# Substitutions in a minibinder against a Chthonomonas MarR family regulator

The target was a MarR family transcriptional regulator from Chthonomonas.

Target sequence: MKTKRNLLRDEDLARSIRERMEEDDLCTLLAIENLVHLLRAHKVIYEALAARLVEWELSPAHYNFLVVLYKAPDKQRQMSDIGEHMNVAVSPSNITKLADALERRGLIRRKACAHDRRVVLAELTEEGEALIKTLMPEQYRWIRHLWRELSEEERRMLTHLLLKLRQSVEKTLLETGIERSLPICEVRTEE

Starting minibinder: GGIFDTLREFLKDRENARNFFAHLQDISDEIEVNMITDDAAVDALIEDFMDKAVPSFSEEDREELRKEMRKGYKENGPLIYLYFIIKLL

Computed backbone of the complex, before any changes:
């Protein structure tokens, strides 16, 4: 890679940011350029994944909900726990709406927990499990295809950089006291 | 200025910003979760968004924002919030 091509840049975006924000600091300009392209990459990846789910009448969120149940013990999970296992943040009200849609299609069912009637469990039906057993390998192959232009080295570096960025942002939120929605006990920080 | 200049000024208030982006995420999630593809249904969601996120906007500002919300949907599908994050940079 290093010996065969220049690193890609979005020169038009960089120019626009520099002019509009009156910003000359290269590290700042690169951070904004990175942010924009993370958002754009997310968009096109979402579109690609969604396109393969249309014939199954699923969105990526519905698919992810089914995968969360498929990977769970006994193919079931507390409704209150599903959100933390999703690949993207989904509000509790939207988790319920996902469950409603999937239950109407007979792909999941909900029931009260035997040990605590206030707890609702969601579980895959036989139809839901059969569907996800077919669809999940197809989605994995599609993801492999979508990433085919990245070398193994580039994939490893991308993962490293994304993890490092997530850690930097999460640390900053903690240090500045910007509250995140956390479903578990928190360690309080001093003002 | 344009509607994005109006938005940038509005979003200087920390509470306005938090509320605006929360509702942008909500409309995006609503479109995906309900698999909405009907333009009239999207328009109804856009009106609901504006009522919640920018209740103080004039009808003139709402009309401009409505146009940008529609453009965001056309270009991004359910991911309308991505359109706005990029435009507001």
């Amino acid at each position: 890679m290093k010996t065969k091509r220049n690193l890609l840049r979005d020169e038009d975006l960089a120019r626009s940011i520099r002019e509009r924000m009156e910003e000359d600091d290269l590290c700042t300009l690169l951070a904004i350029e990175n942010l924009v392209h993370l958002l754009r990459a997310h968009k096109v990846i979402y579109e690609a994944l969604a396109a393969r789910l249309v014939e199954w009448e699923l969105s990526p969120a519905h698919y992810n909900f089914l995968v969360v149940l498929y990977k769970a013990p006994d193919k079931q999970r507390q409704m209150s726990d599903i959100g933390e296992h999703m690949n993207v943040a989904v509000s509790p009200s939207n988790i319920t709406k996902l469950a409603d849609a999937l239950e109407r299609r007979g792909l999941i069912r909900r029931k009260a927990c035997a040990h605590d009637r206030r707890v609702v469990l969601a579980e895959l039906t036989e139809e839901g499990e059969a569907l996800i057993k077919t669809l999940m390998p197809e989605q994995y192959r599609w993801i492999r295809h979508l990433w085919r232009e990245l070398s193994e080295e580039e994939r490893r570096m991308l993962t490293h950089l994304l993890l490092k960025l997530r850690q930097s942002v999460e640390k900053t939120l903690l240090e500045t006291g910007i509250e995140r929605s956390l479903p578990i006990c928190e360690v309080r920080t001093e003002e | 200025g344009g509607i994005f200049d109006t938005l940038r000024e509005f979003l200087k208030d920390r509470e306005n910003a938090r509320n605006f982006f929360a509702h942008l995420q909500d409309i995006s999630d609503e479109i995906e979760v309900n698999m909405i593809t009907d333009d009239a249904a999207v328009d109804a969601l856009i009106e609901d968004f504006m009522d919640k996120a920018v209740p103080s906007f004039s009808e003139e500002d709402r009309e401009e924002l409505r146009k940008e919300m529609r453009k965001g949907y056309k270009e991004n599908g359910p991911l309308i919030y991505l359109y706005f994050i990029i435009k507001l940079l």

All structures and effects on binding described here were computed by a predictive model, and none was measured.

## Trial 1: L79->K + L89->V

The paired substitutions L79->K + L89->V were predicted to weaken binding. In the starting design, binder L79 lay against target H42 and Y46, whereas the lysine kept only Y46. At the binder's C-terminus, L89 had rested on target L35. The shorter valine lost that contact and only grazed target R20, M21 and I32.

Both changes removed a leucine from a surface suited to nonpolar packing, so either could have caused the decline. The starting design remained the incumbent, the best design so far.

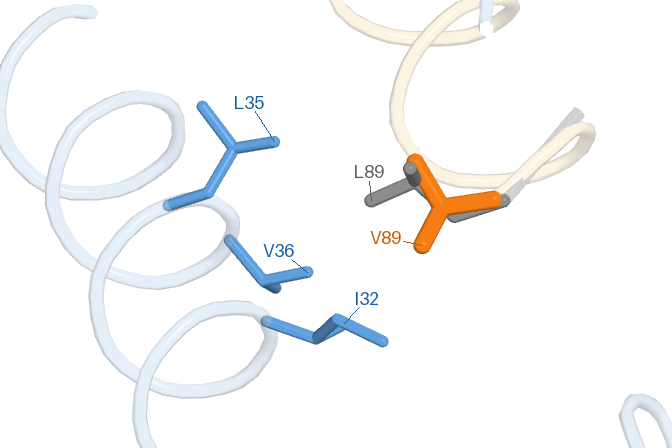
Binder L89->V, with the old side chain in gray, the new one in orange, and target I32, L35 and V36 in blue. The close-ups each come from a single predicted structure, whose polar contacts are dashed; the text follows the consensus of the predictions, so the two can differ.

## Trial 2: R8->K

R8->K left predicted binding about the same. Binder R8, in the first helix, had been close to target R20, which placed like charges together. Lysine kept the positive charge but had no lasting contact with the target. Any repulsion it relieved was apparently of little consequence, and the substitution was not kept.

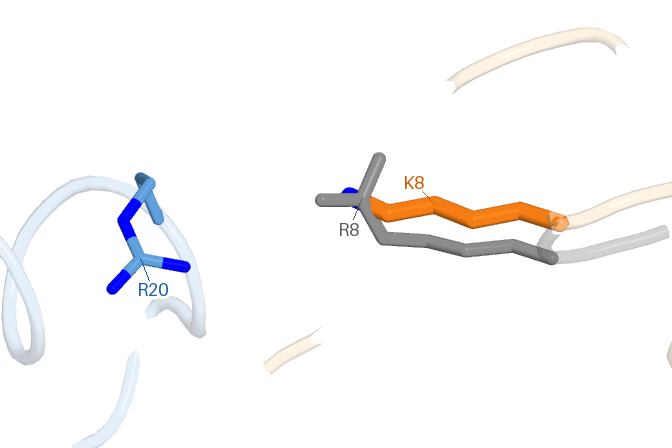
Binder R8->K beside target R20.

## Trial 3: L89->P

L89->P was predicted to weaken binding severely. Leucine had covered target L35, but with proline the model could not place the binder reliably, so there were no new contacts to interpret. Proline constrains the backbone and lacks leucine's reach. Together with the valine in trial 1, this suggested that position 89 benefits from a longer hydrophobic side chain. The incumbent kept L89.

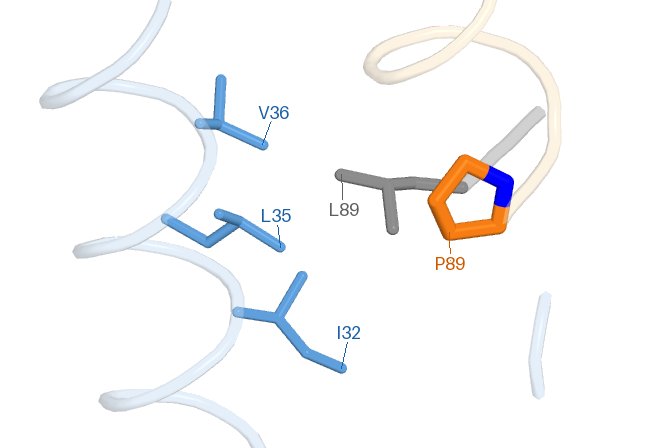
Binder L89->P with target I32, L35 and V36.

## Trial 4: V33->I

With V33->I, the model predicted stronger binding. Binder V33, in helix 2, nestled against target N94, K97 and L98, while its backbone formed a hydrogen bond with target H62. Isoleucine preserved all of these interactions.

Since the partners did not change, the gain probably came from a closer fit. Isoleucine retains valine's branching near the backbone and adds one carbon, which could fill spare room beside target L98. This design became the incumbent.

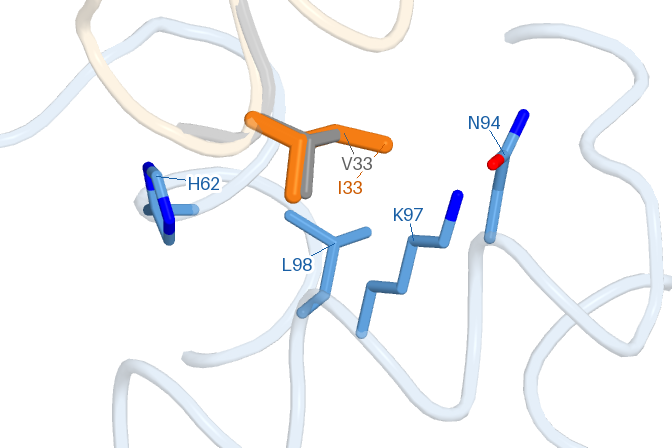
Binder V33->I among target H62, N94, K97 and L98.

## Trial 5: I33->Y

I33->Y was predicted to weaken binding. Tyrosine maintained the backbone hydrogen bond to target H62 and the packing with N94, K97 and L98, and it also reached A61. However, the neighboring binder residue E32 lost its hydrogen bond to target S59. The rigid ring may have fitted the site less well than a compact aliphatic group, despite touching more of the target. I33 stayed.

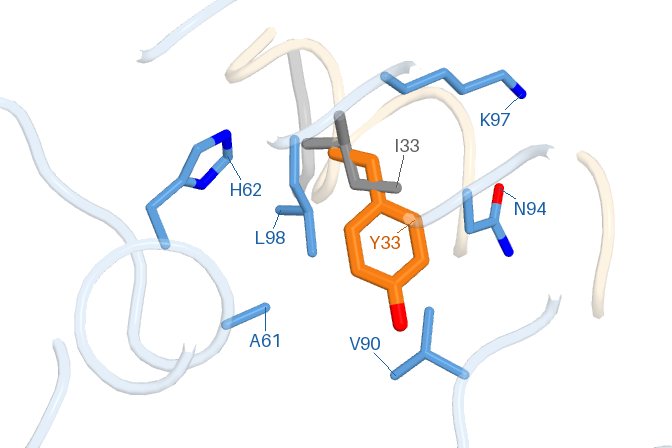
Binder I33->Y surrounded by target A61, H62, V90, N94, K97 and L98.

## Trial 6: N76->T + I86->V

Predicted binding became much weaker with N76->T + I86->V. Threonine in binder helix 4 still lay against target K43, as asparagine had, and valine in helix 5 still met target L39, as isoleucine had. Elsewhere, binder L79 gained contact with target K43, and binder M35 lost contact with target H62.

Valine offers less hydrophobic surface, and threonine branches closer to the backbone than asparagine, so either might have altered how the binder settled. Their effects could not be separated, and neither was carried forward.

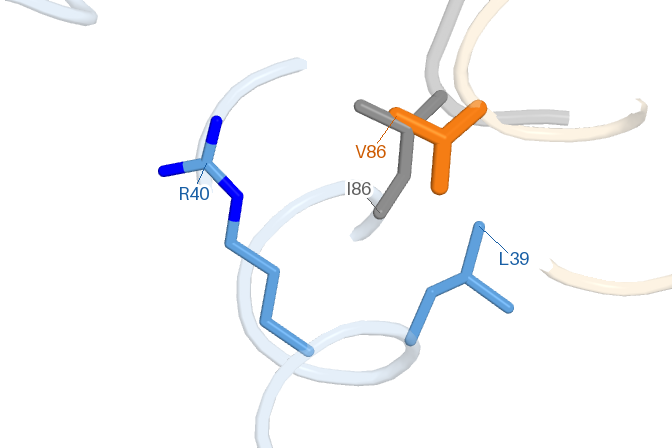
Binder I86->V near target L39 and R40.

## Trial 7: N76->Q + K87->R

The combination N76->Q + K87->R was predicted to weaken binding sharply. Glutamine retained asparagine's contact with target K43, and neither lysine nor arginine at binder position 87 engaged the target consistently. A hydrogen bond from the backbone of binder L89 to target R20, present in the incumbent, disappeared.

The local contacts did little to explain so large a drop. This trial and the previous one both replaced N76, which hinted that asparagine mattered, but each included a second substitution. The incumbent was unchanged.

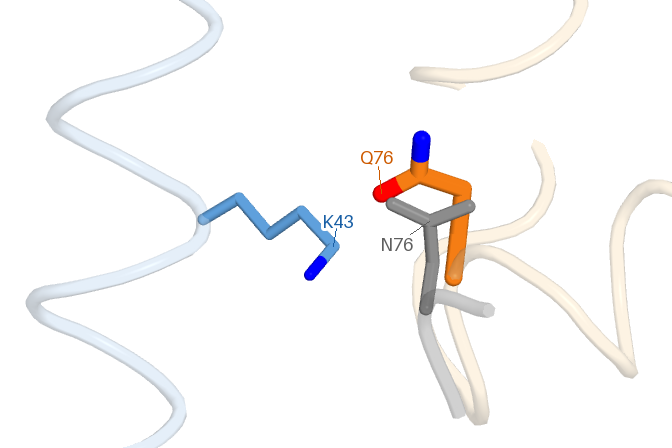
Binder N76->Q next to target K43.

## Trial 8: M35->N

A large loss of binding strength was predicted for M35->N. From the loop after helix 2, binder M35 had reached target E57, L58 and H62. Asparagine held on to none of them. Binder E32 also lost its hydrogen bond to target S59, and binder R8 was no longer near target R20.

Methionine is long, flexible and largely nonpolar, so it can mold itself to an uneven surface. A short polar amide probably could not provide the same anchor. M35 was retained.

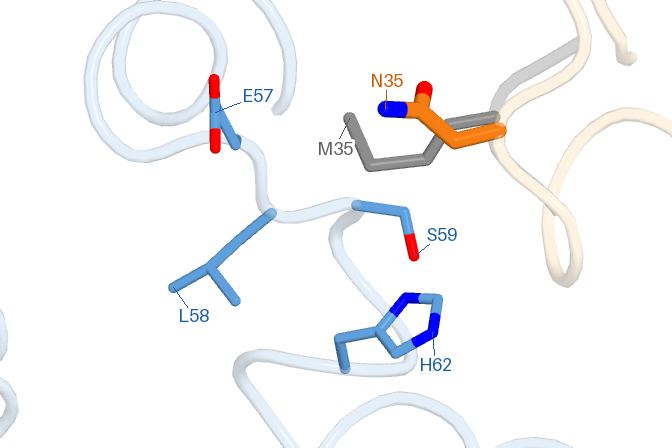
Binder M35->N with target E57, L58, S59 and H62.

## Trial 9: E75->Q

E75->Q had no clear effect on predicted binding. In the incumbent, this helix 4 glutamate only brushed target K43 and E47, and glutamine did likewise. Binder R8 again lost its proximity to target R20. Removing the negative charge made little difference, which suggested that the side chain was too peripheral to matter much. The incumbent kept E75.

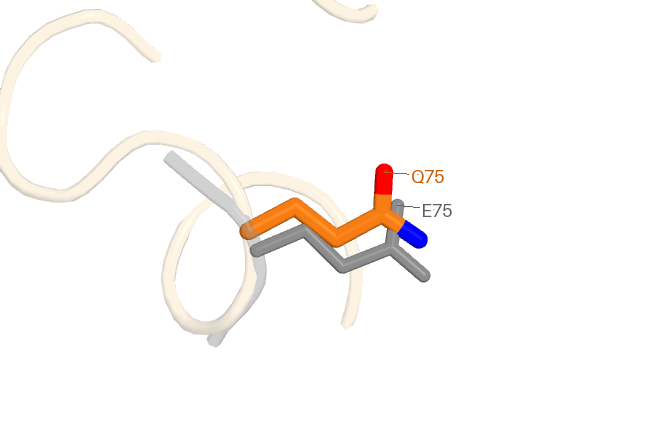
Binder E75->Q, with no target residue near enough to be shown.

## Trial 10: L82->E

L82->E was predicted to strengthen binding. Binder L82, in helix 5, had touched target L39, H42 and K43. Glutamate stayed against L39 and H42 and added a hydrogen bond to H42. It gave up the contact with target K43, which binder L79 picked up.

Glutamate's methylene groups can provide some nonpolar packing while its carboxylate accepts a hydrogen bond from histidine. That combination probably suited this partly polar patch better than leucine did. The design, now carrying I33 and E82, became the incumbent.

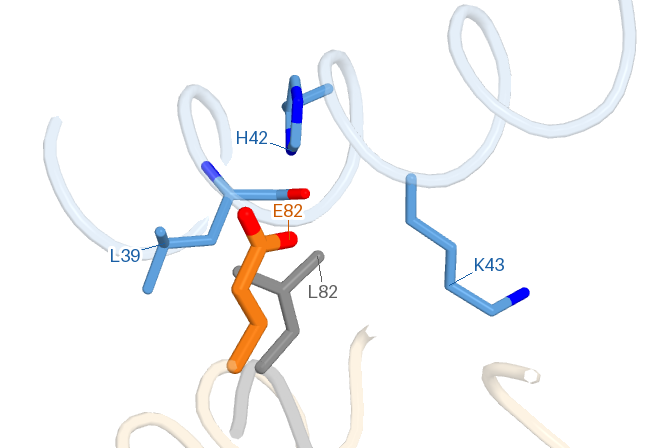
Binder L82->E facing target L39, H42 and K43.

## Trial 11: Y81->F

For Y81->F, the prediction was weaker binding. Neither tyrosine nor phenylalanine at this helix 5 position made a persistent target contact, yet the binder shifted on the target and binder E82 stopped packing against target H42. Removing the hydroxyl may therefore have acted indirectly, through the position of the helix or its neighboring side chains. The substitution was dropped.

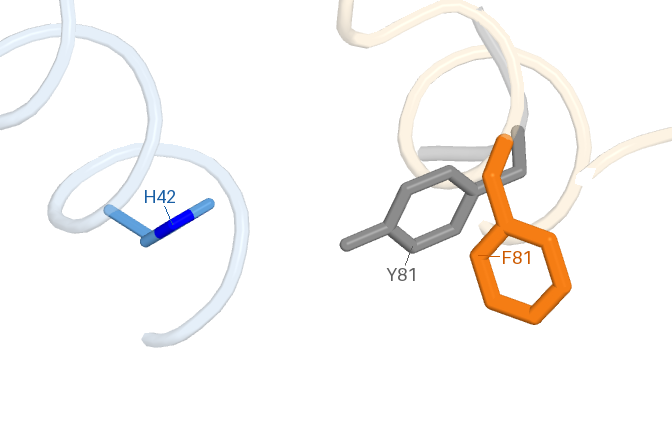
Binder Y81->F near target H42.

## Trial 12: I27->M + Y81->Q

Together, I27->M + Y81->Q were predicted to strengthen binding. Binder positions 27 and 81, in helices 2 and 5, had no stable target contacts before or after, so direct interactions did not explain the gain.

Methionine might have adjusted the binder's internal packing. Glutamine, like tyrosine and unlike phenylalanine, has a polar tip, which might be useful at position 81. Neither substitution was tested alone, so the credit belonged to the pair, and both entered the new incumbent.

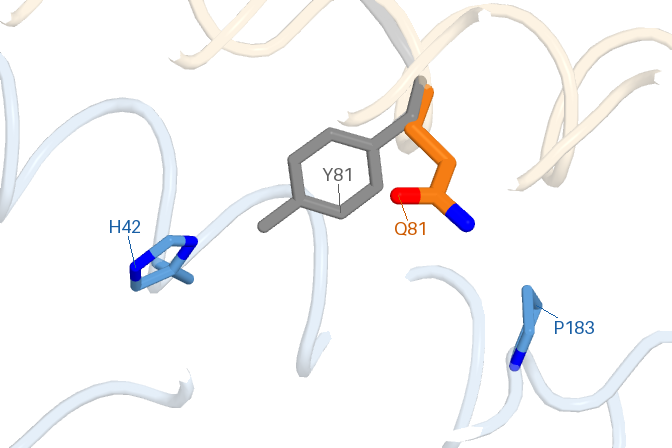
Binder Y81->Q with target H42 and P183.

## Trial 13: I33->W

I33->W was predicted to weaken binding greatly. Tryptophan kept the backbone hydrogen bond to target H62 and the contacts with N94 and L98. It added target A61 and V90 but lost K97, and binder R8 came close to the like-charged target R20.

The series at position 33 now suggested a limit on size or shape. Isoleucine improved on valine, while both aromatic residues fell short of isoleucine. The incumbent kept I33.

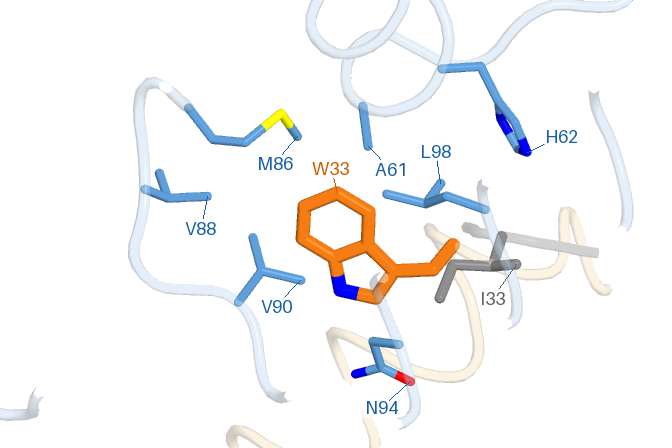
Binder I33->W among target A61, H62, V90, N94 and L98.

## Trial 14: F21->W

Predicted binding was essentially unchanged by F21->W. Neither ring made sustained contact with the target. Farther along helix 2, binder D26 gained a hydrogen bond to target N94, while binder D29 gained packing with target V90 and a hydrogen bond to the backbone of target S91. These additions brought no net benefit, a reminder that extra contacts need not mean a better design. F21 remained.

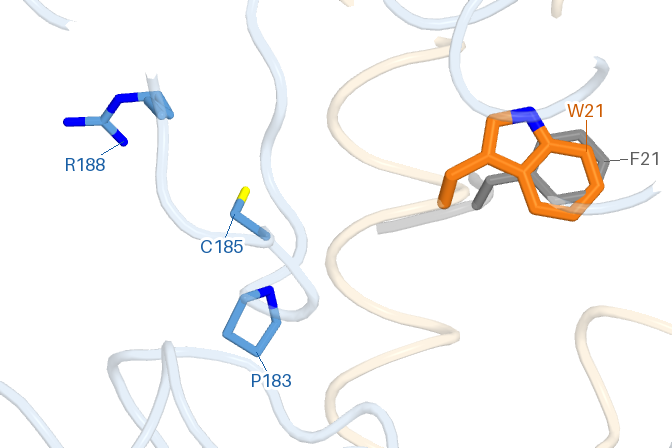
Binder F21->W near target P183, C185 and R188.

## Trial 15: R18->K

R18->K was predicted neither to strengthen nor to weaken binding appreciably. The substitution preserved a positive charge in helix 2, at a position where neither side chain held a target contact. Binder R8 again approached target R20. The exchange appeared to be tolerated, but it did not displace the incumbent.

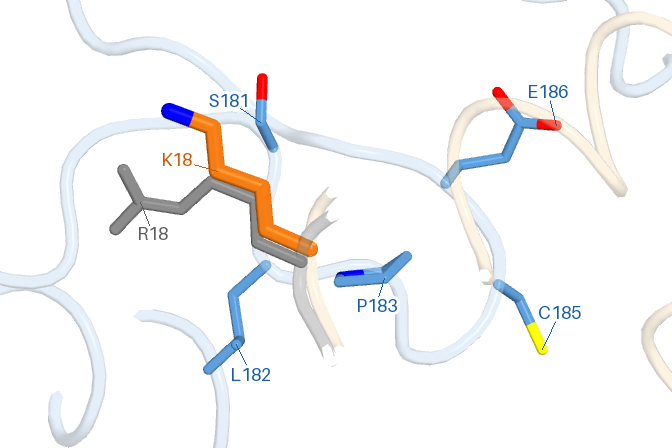
Binder R18->K near target S181, L182, P183, C185 and E186.

## The final design and what the target favors

The best design was the one from trial 12, carrying I27->M + V33->I + Y81->Q + L82->E. It was predicted to bind far more strongly than the starting design, and its interface was modelled with confidence.

Final minibinder: GGIFDTLREFLKDRENARNFFAHLQDMSDEIEINMITDDAAVDALIEDFMDKAVPSFSEEDREELRKEMRKGYKENGPLIQEYFIIKLL

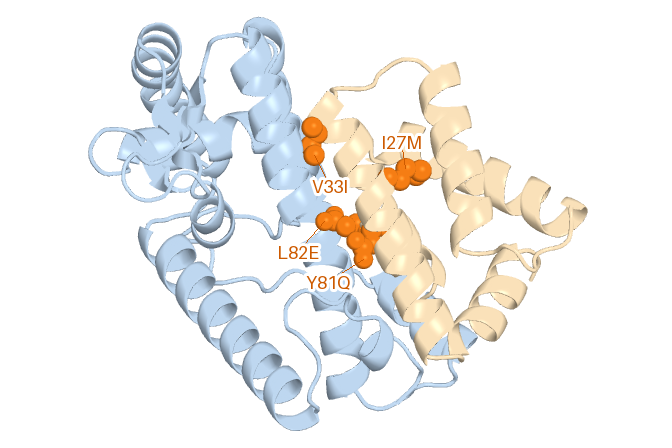
The final complex, with the target in pale blue, the binder in pale orange, and side chains that differ from the start as orange spheres.

The interface had two main regions. In helix 2 and the following loop, the predictions favored a medium-sized branched hydrophobic residue, I33, against target N94, K97 and L98, and a long nonpolar one, M35, against target E57, L58 and H62. Acidic binder residues bordered these anchors, although none was varied. D29 hydrogen-bonded to target N94, E30 formed a salt bridge with target K97, and E32 lay against target Y46, S59 and A61.

In the second region, binder P78, L79, I85, I86 and L89 supplied nonpolar surface along the target helix bearing L35, L39, H42, K43 and Y46, with binder N76 beside target K43. Here the predictions favored glutamate at position 82, where it could both pack and hydrogen-bond with target H42. They also favored M27 and Q81 as a pair, without direct target contact.

The predictions argued against aromatic rings at binder position 33, a short polar residue at 35, phenylalanine at 81 and proline at 89. On the less certain evidence of paired substitutions, they also favored keeping N76, L79, I86 and K87.